Mutating a minibinder against methylthioribose kinase

The target is methylthioribose kinase from Enterobacteriaceae.

Target sequence: MAHYQHAPQHTVKIHHFDPELAVMVMEDLSDHRIWRGELINNVYYPQAASQLGEYLAQALFHTSDFYLHPHEKKAQVARFINPEMCEITEDLFFNDPYQVHERNNYPAELEAEVAALRDDASLRLAVASLKHRFFSHAEALLHGDIHSGSIFVAEDSFKAIDAEFGYFGPIGFDIGTAIGNLLLNYCGLPGHLGIRDAAAAREQRLHDIQSLWNTFAERFQSLAAEKTRDAALAYPGYACAFLKKVWNDAIGFCGTELIRRSIGLSHVADIETIQDEAMRHECLRHAIALGKALIVIADRIDSVEELVARVRQYS

Starting binder sequence: MKFDPFKTEYQGEKWLLQARKSLVDAMADDDEVAAFVRSVTKKVDGSMDVSQITVTKRDIQLEEGYGN

Predicted starting complex, target first:
Amino acid sequence: MAHYQHAPQHTVKIHHFDPELAVMVMEDLSDHRIWRGELINNVYYPQAASQLGEYLAQALFHTSDFYLHPHEKKAQVARFINPEMCEITEDLFFNDPYQVHERNNYPAELEAEVAALRDDASLRLAVASLKHRFFSHAEALLHGDIHSGSIFVAEDSFKAIDAEFGYFGPIGFDIGTAIGNLLLNYCGLPGHLGIRDAAAAREQRLHDIQSLWNTFAERFQSLAAEKTRDAALAYPGYACAFLKKVWNDAIGFCGTELIRRSIGLSHVADIETIQDEAMRHECLRHAIALGKALIVIADRIDSVEELVARVRQYS
Amino acid sequence: MKFDPFKTEYQGEKWLLQARKSLVDAMADDDEVAAFVRSVTKKVDGSMDVSQITVTKRDIQLEEGYGN
């Protein structure tokens, strides 16, 4: 798989894959656990978020215009065109939640909140802009479906499955999706642990988000300083400016992940498995409200520290 | 889409195999499932003797929800 070449320490080795049968043979991971389940059970892996940041920096830098020769990059873009898989994402992230659609699935008690999404002009324009970037910004070979449910963790090990949703798209989509899954867990923790006991676990999630971005950004800048092959992109300061664009995209895409996982076709165990129905609905309302806010104010959140402050405020 | 996970082993080499749960559930019995899992494991190395591939069902699953 393409990411395995650039991040072998953090990518699951795939020995055989049959997409027709949906059958995969991979390396033995008997000594690992699935990260999402561990997060739900309040089992903390202090290195996992920074290891995710390292994985993303290695995989995305080495498939970017910073590193690949333009002819090779264009050939790779053509090789990874998968319009049917991109259409799935396009529908689930950017279309379905903002219209009446049979794929949407949410409690009837949340109809007012969901209807408000459809009627919010500022939100709809911001989502259109995010979809347009998803269409057009071929910045690197994305994972395309990064989330804690496809990540194996152990005490000193982090491995992501290199999903077949890869295409050349905006780097902020992978970053934003990763942050969005940590925020879905954040929103759901009171339903699993109770409001008082969730406070410490929530602070761990906010620390994880900071570790993820800070590791990604630091490593990407270090790689760019050392290995950029394009003369224009190597100019001092450009990688930093580019990462500001990546961050802005990531906040918006994070918001779309929060919303689509709350009201769309495919939910996450972080909220879905909360036993108390009233609490589960409150956690869904939280995720929807946070997602909407992040999409609308993405251009005003200039740092991971500001994101964390805003998340606490919306709690 | 849910997946059923299996551990497979051949001459000390070990793998994690995941198969669509609906496919596994459609099979007649555990023997048919094991034969299928061995045949897929052999795709890793065509020289394997399928009768020597060990199959054990595991509890580790990837979550569905990506893109569908």
């Amino acid at each position: 798989m393409a990411h395995y070449q650039h991040a072998p320490q953090h990518t699951v080795k795939i020995h055989h894959f049959d997409p027709e049968l949906a059958v995969m043979v991979m390396e033995d991971l008997s000594d690992h656990r699935i990260w999402r389940g561990e997060l739900i059970n309040n089992v903390y892996y202090p290195q996992a978020a920074s290891q995710l940041g390292e994985y993303l920096a290695q995989a995305l830098f080495h498939t970017s215009d910073f590193y690949l020769h333009p002819h090779e990059k264009k050939a790779q873009v053509a090789r990874f065109i998968n319009p049917e898989m991109c259409e799935i994402t396009e529908d689930l992230f950017f279309n379905d939640p903002y219209q009446v659609h049979e794929r949407n699935n949410y409690p009837a008690e949340l109809e007012a909140e969901v209807a408000a999404l459809r009627d919010d002009a500022s939100l709809r324009l911001a989502v259109a802009s995010l979809k347009h970037r998803f269409f057009s910004h071929a910045e690197a070979l994305l994972h395309g479906d990064i989330h804690s449910g496809s990540i194996f963790v152990a005490e000193d090990s982090f491995k992501a499955i290199d999903a077949e949703f890869g295409y050349f798209g905006p780097i902020g989509f992978d970053i934003g999706t990763a942050i969005g899954n940590l925020l879905l867990n954040y929103c759901g923790l009171p339903g699993h642990l109770g409001i008082r006991d969730a406070a410490a676990a929530r602070e761990q999630r906010l620390h994880d988000i900071q570790s993820l971005w800070n590791t990604f950004a630091e490593r990407f800048q270090s790689l760019a300083a050392e290995k950029t092959r394009d003369a224009a992109l190597a100019y001092p300061g450009y990688a930093c400016a580019f990462l500001k664009k990546v961050w802005n995209d990531a906040i918006g895409f994070c918001g779309t992940e929060l919303i689509r996982r709350s009201i769309g076709l495919s939910h996450v165990a972080d909220i879905e498995t909360i036993q108390d129905e009233a609490m589960r609905h409150e956690c869904l309302r939280h995720a929807i409200a946070l997602g909407k806010a992040l999409i609308v104010i993405a251009d005003r959140i200039d740092s991971v520290e500001e994101l964390v402050a805003r998340v606490r405020q919306y709690s | 889409m849910k997946f059923d996970p299996f551990k497979t082993e051949y001459q000390g080499e070990k793998w994690l195999l995941q198969a669509r749960k609906s496919l596994v559930d459609a099979m007649a019995d555990d023997d048919e499932v094991a034969a299928f899992v061995r045949s897929v494991t052999k795709k890793v190395d065509g020289s394997m003797d399928v009768s020597q591939i060990t199959v054990t069902k595991r509890d580790i699953q990837l979550e569905e929800g990506y893109g569908n």

All structures and binding changes here are computed predictions, not measurements.

Q: In round 1, can you tell me whether tyrosine in place of the binder's Val44, with tryptophan in place of Gly67, improves or worsens binding?

A: It worsens predicted binding greatly. Val44, in the binder's second helix, rests against target His15 and Val25, while loop residue Gly67 only grazes the target near Ile88 and Phe165. The variant cannot be placed reliably. Crowding is a possible cause, but neither mutation is tested alone.

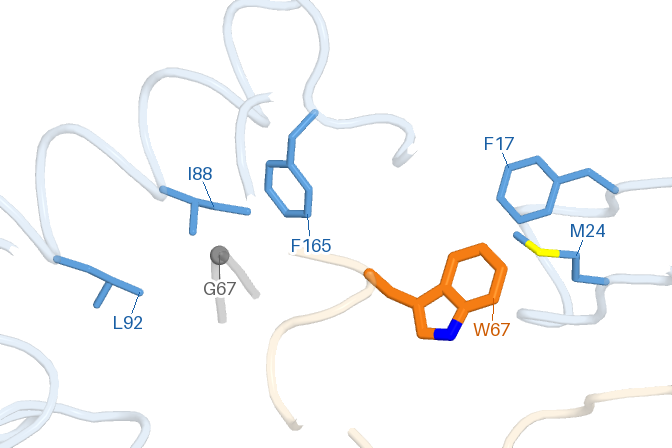
Tryptophan (orange) in place of Gly67 (gray), overlaid on the earlier pose, with target residues including Ile88, Leu92 and Phe165 (blue). Here and below, any dashes link polar atoms that lie close in one sampled model; some don't hold up in repeat predictions, and the text doesn't count them.

Q: In round 2, does glutamine in place of Lys7, with tyrosine in place of Gly67, disrupt the binder's association with the target?

A: No, association is predicted to improve. On the binder's first strand, Lys7 hardly reaches target Asp28 and Ser30, whereas Gln7 hydrogen-bonds to both. Tyr67 lays its ring against target Met85, Ile88 and Asp145. Either gain may offset the lost hydrogen bond from binder Asn68 to target Ser266. This variant becomes the parent sequence, to which further mutations are applied.

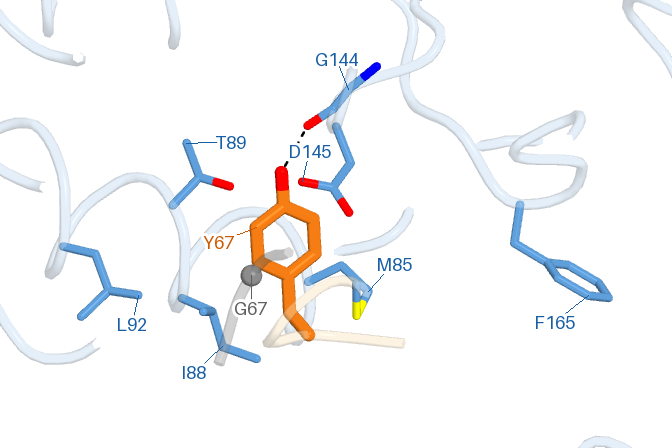
Tyrosine in place of Gly67, with target Met85, Ile88 and Asp145.

Q: In round 3, what's the likely effect of tyrosine in place of Trp15 and serine in place of Tyr67?

A: Likely a large loss in binding. Trp15, on the binder's second strand, covers target His15 and Val25, and Tyr67 covers target Met85 and Ile88. Both replacements are smaller, but the variant has no dependable placement to show whether lost packing is responsible.

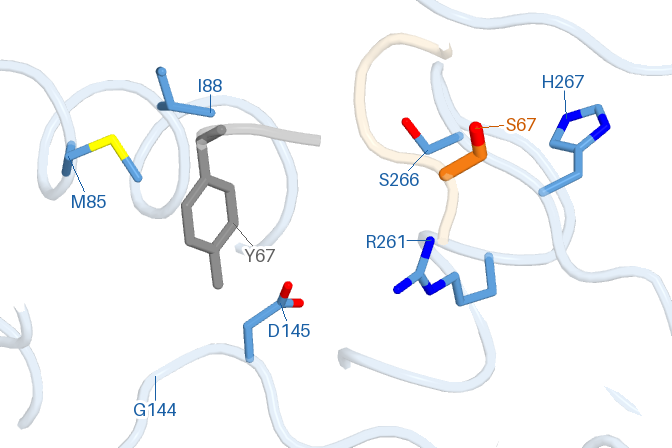
Serine in place of Tyr67, overlaid on the earlier pose, with target Met85, Ile88 and Asp145.

Q: In round 4, does lysine in place of Gln7, with glutamine in place of Ile60, improve or worsen binding?

A: It worsens modelled binding sharply. In the parent sequence, Gln7 hydrogen-bonds to target Asp28 and Ser30, and loop residue Ile60 sits against target Ser30, Ile34 and Phe152. The variant's position is uncertain, so its contacts cannot explain the loss.

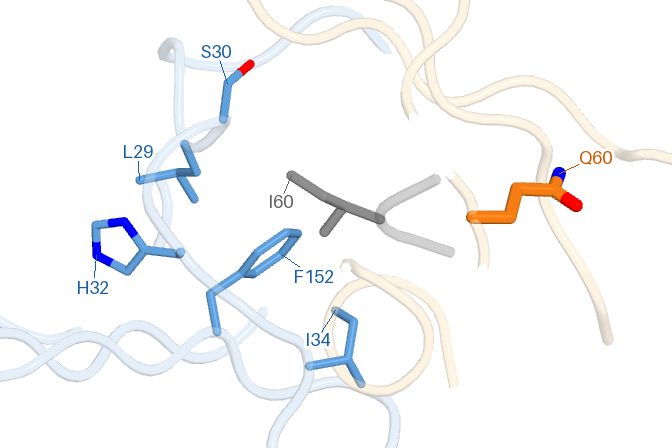
Glutamine in place of Ile60, overlaid on the earlier pose, with target Ser30, Ile34 and Phe152.

Q: In round 5, does serine in place of Glu64, with glycine in place of Tyr67, disrupt association?

A: No, predicted association is about the same. The tyrosine's packing disappears, and Ser64, on the fourth strand, only brushes the target where glutamate had no lasting contact. However, the backbone of binder Gly65 gains hydrogen bonds to target Asp145, His147 and Arg260, which may compensate. The parent sequence is kept.

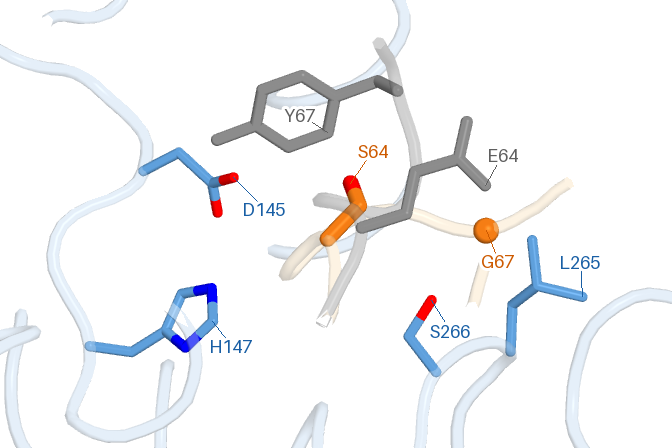
Glycine in place of Tyr67 and serine in place of Glu64, with the old binder overlaid on the new pose beside target Asp145, His147 and Ser266.

Q: In round 6, what's the likely effect of aspartate in place of Arg58 and serine in place of Glu63?

A: A large loss in binding is expected. Binder loop residue Arg58 hydrogen-bonds to target Ser30, while Glu63 forms a salt bridge with target Arg36 and a backbone bond with target Gly149. No convincing complex emerges for the variant. Plausibly, aspartate lacks arginine's reach and serine lacks the charge for the bridge.

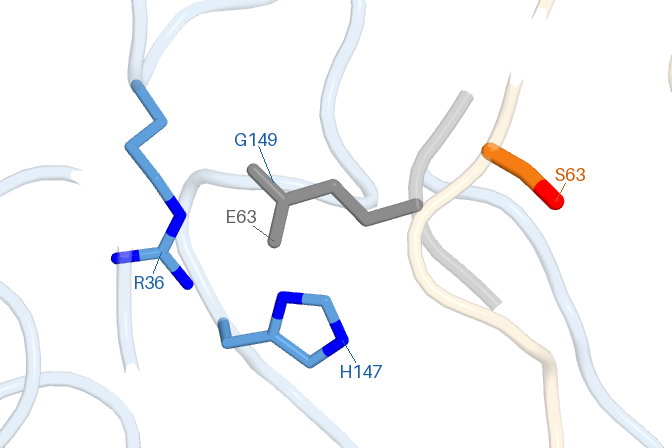
Serine in place of Glu63, with target Arg36, His147 and Gly149.

Q: In round 7, can you tell me whether methionine in place of Leu17, with aspartate in place of both Gln18 and Glu63, improves or worsens binding?

A: It worsens predicted binding severely. On the second strand, Leu17 meets target Val23 and Val25, and Gln18 lies against target Met24 and Met26. The new arrangement is unresolved. Asp18 may put a charge against nonpolar methionines, and Asp63 may fall short of target Arg36.

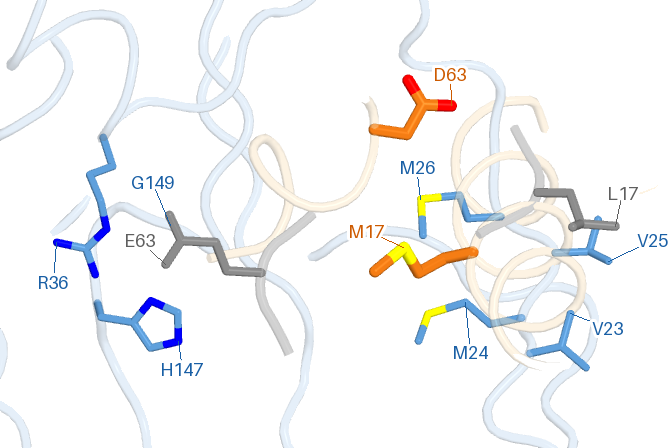
Aspartate in place of Glu63 and methionine in place of Leu17, overlaid on the earlier pose, with target Val23, Val25 and Arg36.

Q: In round 8, do methionine in place of Gln18, glutamine in place of Ile60 and glycine in place of Tyr67 disrupt association?

A: No, modelled association is promoted. Met18 keeps the backbone bond to target Met24 and nestles against target Met26 and Phe152, a fitting environment for a nonpolar side chain. Gln60 leaves that phenylalanine and hydrogen-bonds to the target's Glu38 and Ile34 backbone. The Gly67 backbone bonds to target Ser266, although binder Gln7 loses its hydrogen bonds.

Gln60 also appears in round 4, so its surroundings seem to matter: perhaps Met18 takes over the nonpolar role of Ile60. All three mutations enter the parent sequence.

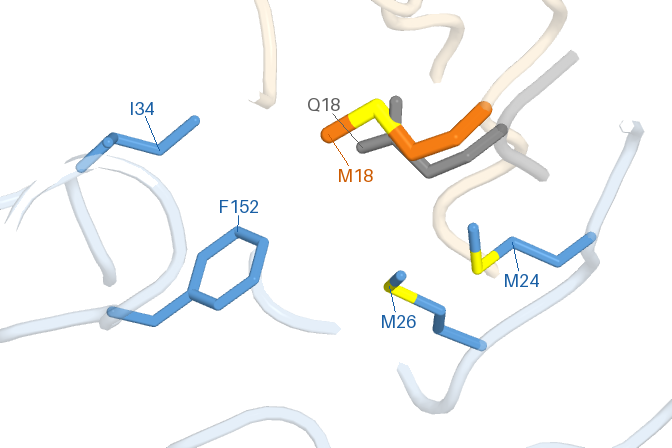
Methionine in place of Gln18, with target Met24, Met26 and Phe152.

Q: In round 9, what's the likely effect of serine in place of Met18, phenylalanine in place of Arg20 and glutamine in place of Leu62?

A: Likely a steep loss in binding. Arg20 pairs its backbone with target Ala22, while Met18 and fourth-strand Leu62 share target Phe152, with the leucine also reaching target Ile34 and Ile161. The variant has no trustworthy placement. Polar replacements probably suit this greasy patch poorly.

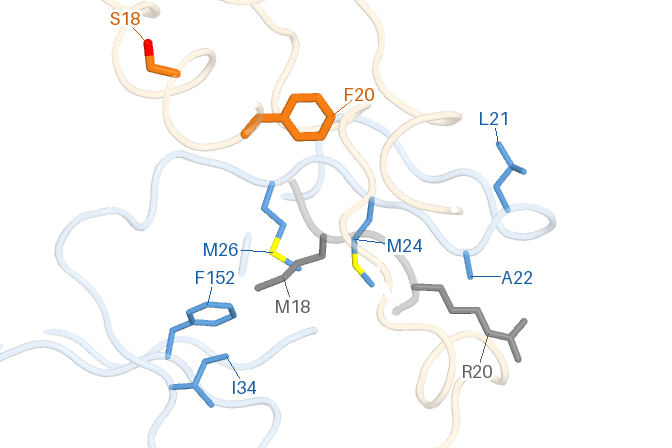
Serine in place of Met18 and phenylalanine in place of Arg20, overlaid on the earlier pose, with target Ala22, Met26 and Phe152.

Q: In round 10, do glutamate in place of Lys14, tyrosine in place of Leu16 and arginine in place of Asn68 improve or worsen binding?

A: They worsen computed binding greatly. Lys14 lies against target Asp28, where Glu14 now brings a like charge. Tyr16 retains the backbone bond to target Met26 but loses leucine's contact with target Phe152. Repulsion and poorer packing may outweigh the new contacts of terminal Arg68 with target Met85 and Ser266.

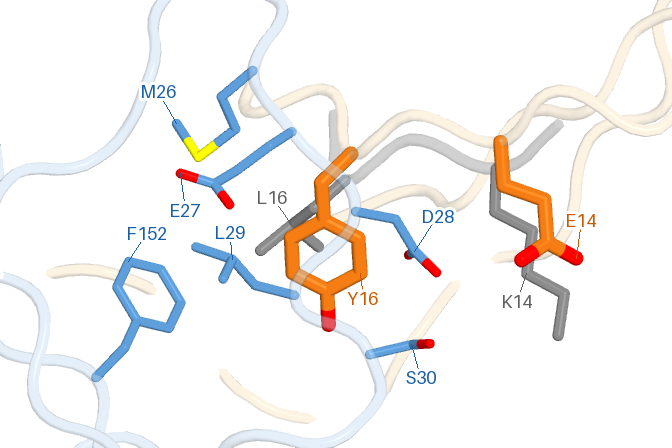
Tyrosine in place of Leu16 and glutamate in place of Lys14, with target Met26, Asp28 and Phe152.

Q: In round 11, does arginine in place of Lys14, with leucine in place of Val40, disrupt association?

A: Yes, strong disruption is predicted. Both positions keep their partners, Arg14 meeting target Asp28 and helical Leu40 meeting target Val23. Elsewhere, binder Leu16 parts from target Leu29 and binder Lys43 from target His16, while other contacts form. These shifts do not readily explain so large a loss.

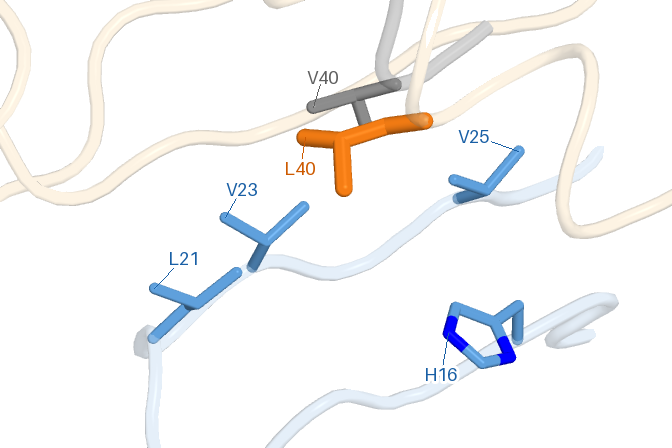
Leucine in place of Val40, with target His16, Leu21 and Val23.

Q: In round 12, what's the likely effect of valine in place of Arg20, proline in place of Leu62 and lysine in place of Glu64?

A: The prediction is a major loss in binding. Lys64 removes a negative charge near target Asp145, and Val20 could in principle keep the backbone bond to target Ala22. Proline, however, may distort the strand where Leu62 meets target Phe152 and Ile161. Without a reliable complex, this remains an inference.

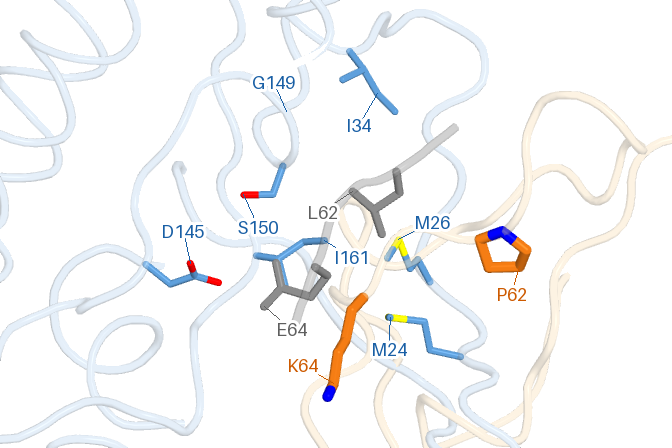
Proline in place of Leu62 and lysine in place of Glu64, overlaid on the earlier pose, with target Ile34, Asp145 and Ile161.

Q: In round 13, can you tell me whether serine in place of Phe3, arginine in place of Lys43 and valine in place of Glu63 improve or worsen binding?

A: They worsen predicted binding sharply. Ser3 gives up the ring's contacts with target Ala22 and Met24. Val63 touches target Phe152 but cannot keep the salt bridge to target Arg36, and the binder shifts. A new salt bridge from Arg43 to target Asp18 apparently does not compensate.

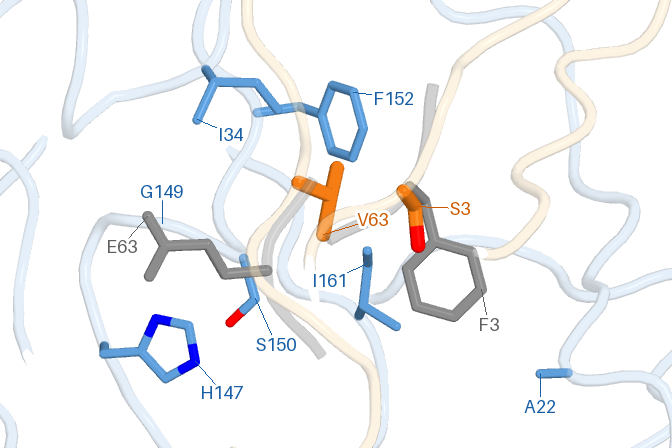
Valine in place of Glu63 and serine in place of Phe3, with target Ala22, Gly149 and Phe152.

Q: In round 14, do tyrosine in place of Trp15, leucine in place of Arg58 and serine in place of Gly67 disrupt association?

A: No, modelled association is essentially unaffected. Tyr15 still covers target His15 and Val25, and Ser67 keeps the backbone bond to target Ser266. Leu58 stays against target Ser30 without arginine's hydrogen bonds, perhaps offset by binder Gln7 regaining its own. Tyr15 and Ser67 are thus tolerated in this setting, unlike that of round 3. The parent sequence is unchanged.

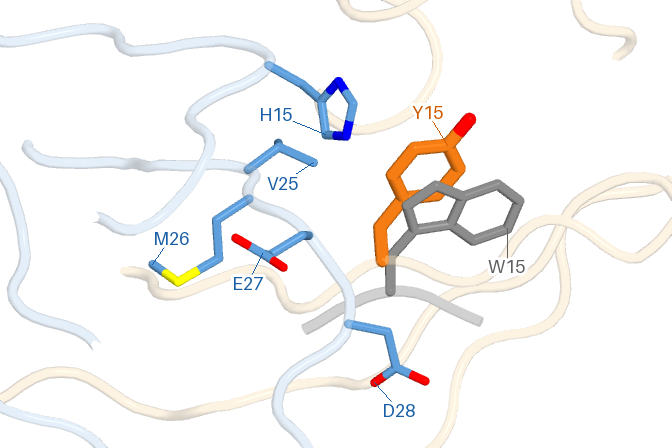
Tyrosine in place of Trp15, with target His15 and Val25.

Q: In round 15, what's the likely effect of proline in place of Asp4, methionine in place of Leu16 and tryptophan in place of Val44?

A: Likely a large drop in binding. Met16 and Trp44 keep and extend the old contacts, but binder Met18 loses target Phe152, and binder Lys43 loses target His16. The bulky tryptophan may displace its neighbours. Position 4 has no lasting target contact either way, though proline could strain the first strand.

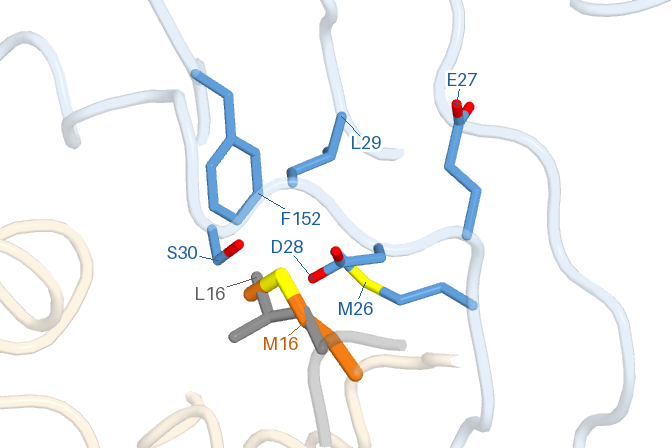
Methionine in place of Leu16, with target Met26, Leu29 and Phe152.

Q: In round 16, does tryptophan in place of Leu23, with methionine in place of Gln61, improve or worsen binding?

A: It worsens predicted binding. Trp23, in the first helix, presses against target Leu21, which Leu23 only skims. Binder Phe36 loses its contact with that same residue, so the ring may be displacing existing packing. Loop position 61 remains at the fringe of target Ile34.

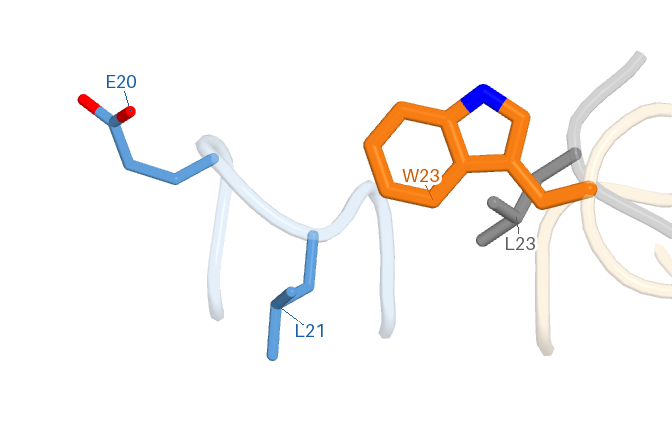
Tryptophan in place of Leu23, with target Glu20 and Leu21.

The best design overall is the parent sequence from round 8, predicted to bind far better than the start. It carries glutamine in place of Lys7, methionine in place of Gln18 and glutamine in place of Ile60.

Final binder sequence: MKFDPFQTEYQGEKWLLMARKSLVDAMADDDEVAAFVRSVTKKVDGSMDVSQITVTKRDQQLEEGYGN

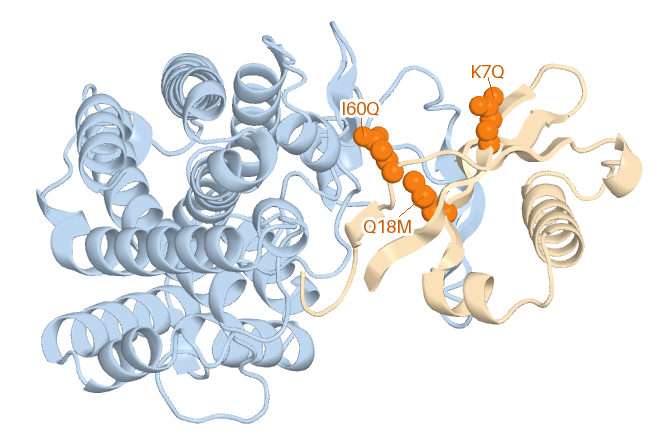
The whole final complex, with the target pale blue, the binder pale orange and the side chains that differ from the start as orange spheres.

The predictions favor a binder strand whose backbone at positions 16, 18 and 20 pairs with target Met26, Met24 and Ala22. Around it they favor nonpolar side chains: Leu16, Met18 and Leu62 against target Phe152, and Leu17, Phe36, Val40 and Val44 over target Val23 and Val25. Aromatic rings suit binder positions 3 and 15. Polar partners complete the interface, with Lys14 beside target Asp28, Gln60 bonding to target Glu38 and Glu63 bridging to target Arg36. Binder positions 58 and 67 appear more adaptable.

Because the mutations come in groups, individual blame is tentative. Still, the predictions favor avoiding extra bulk at binder positions 40 and 44, short polar residues at 18, glutamine at 62, proline within strands, a negative charge at 14 and any loss of glutamate's reach or charge at 63.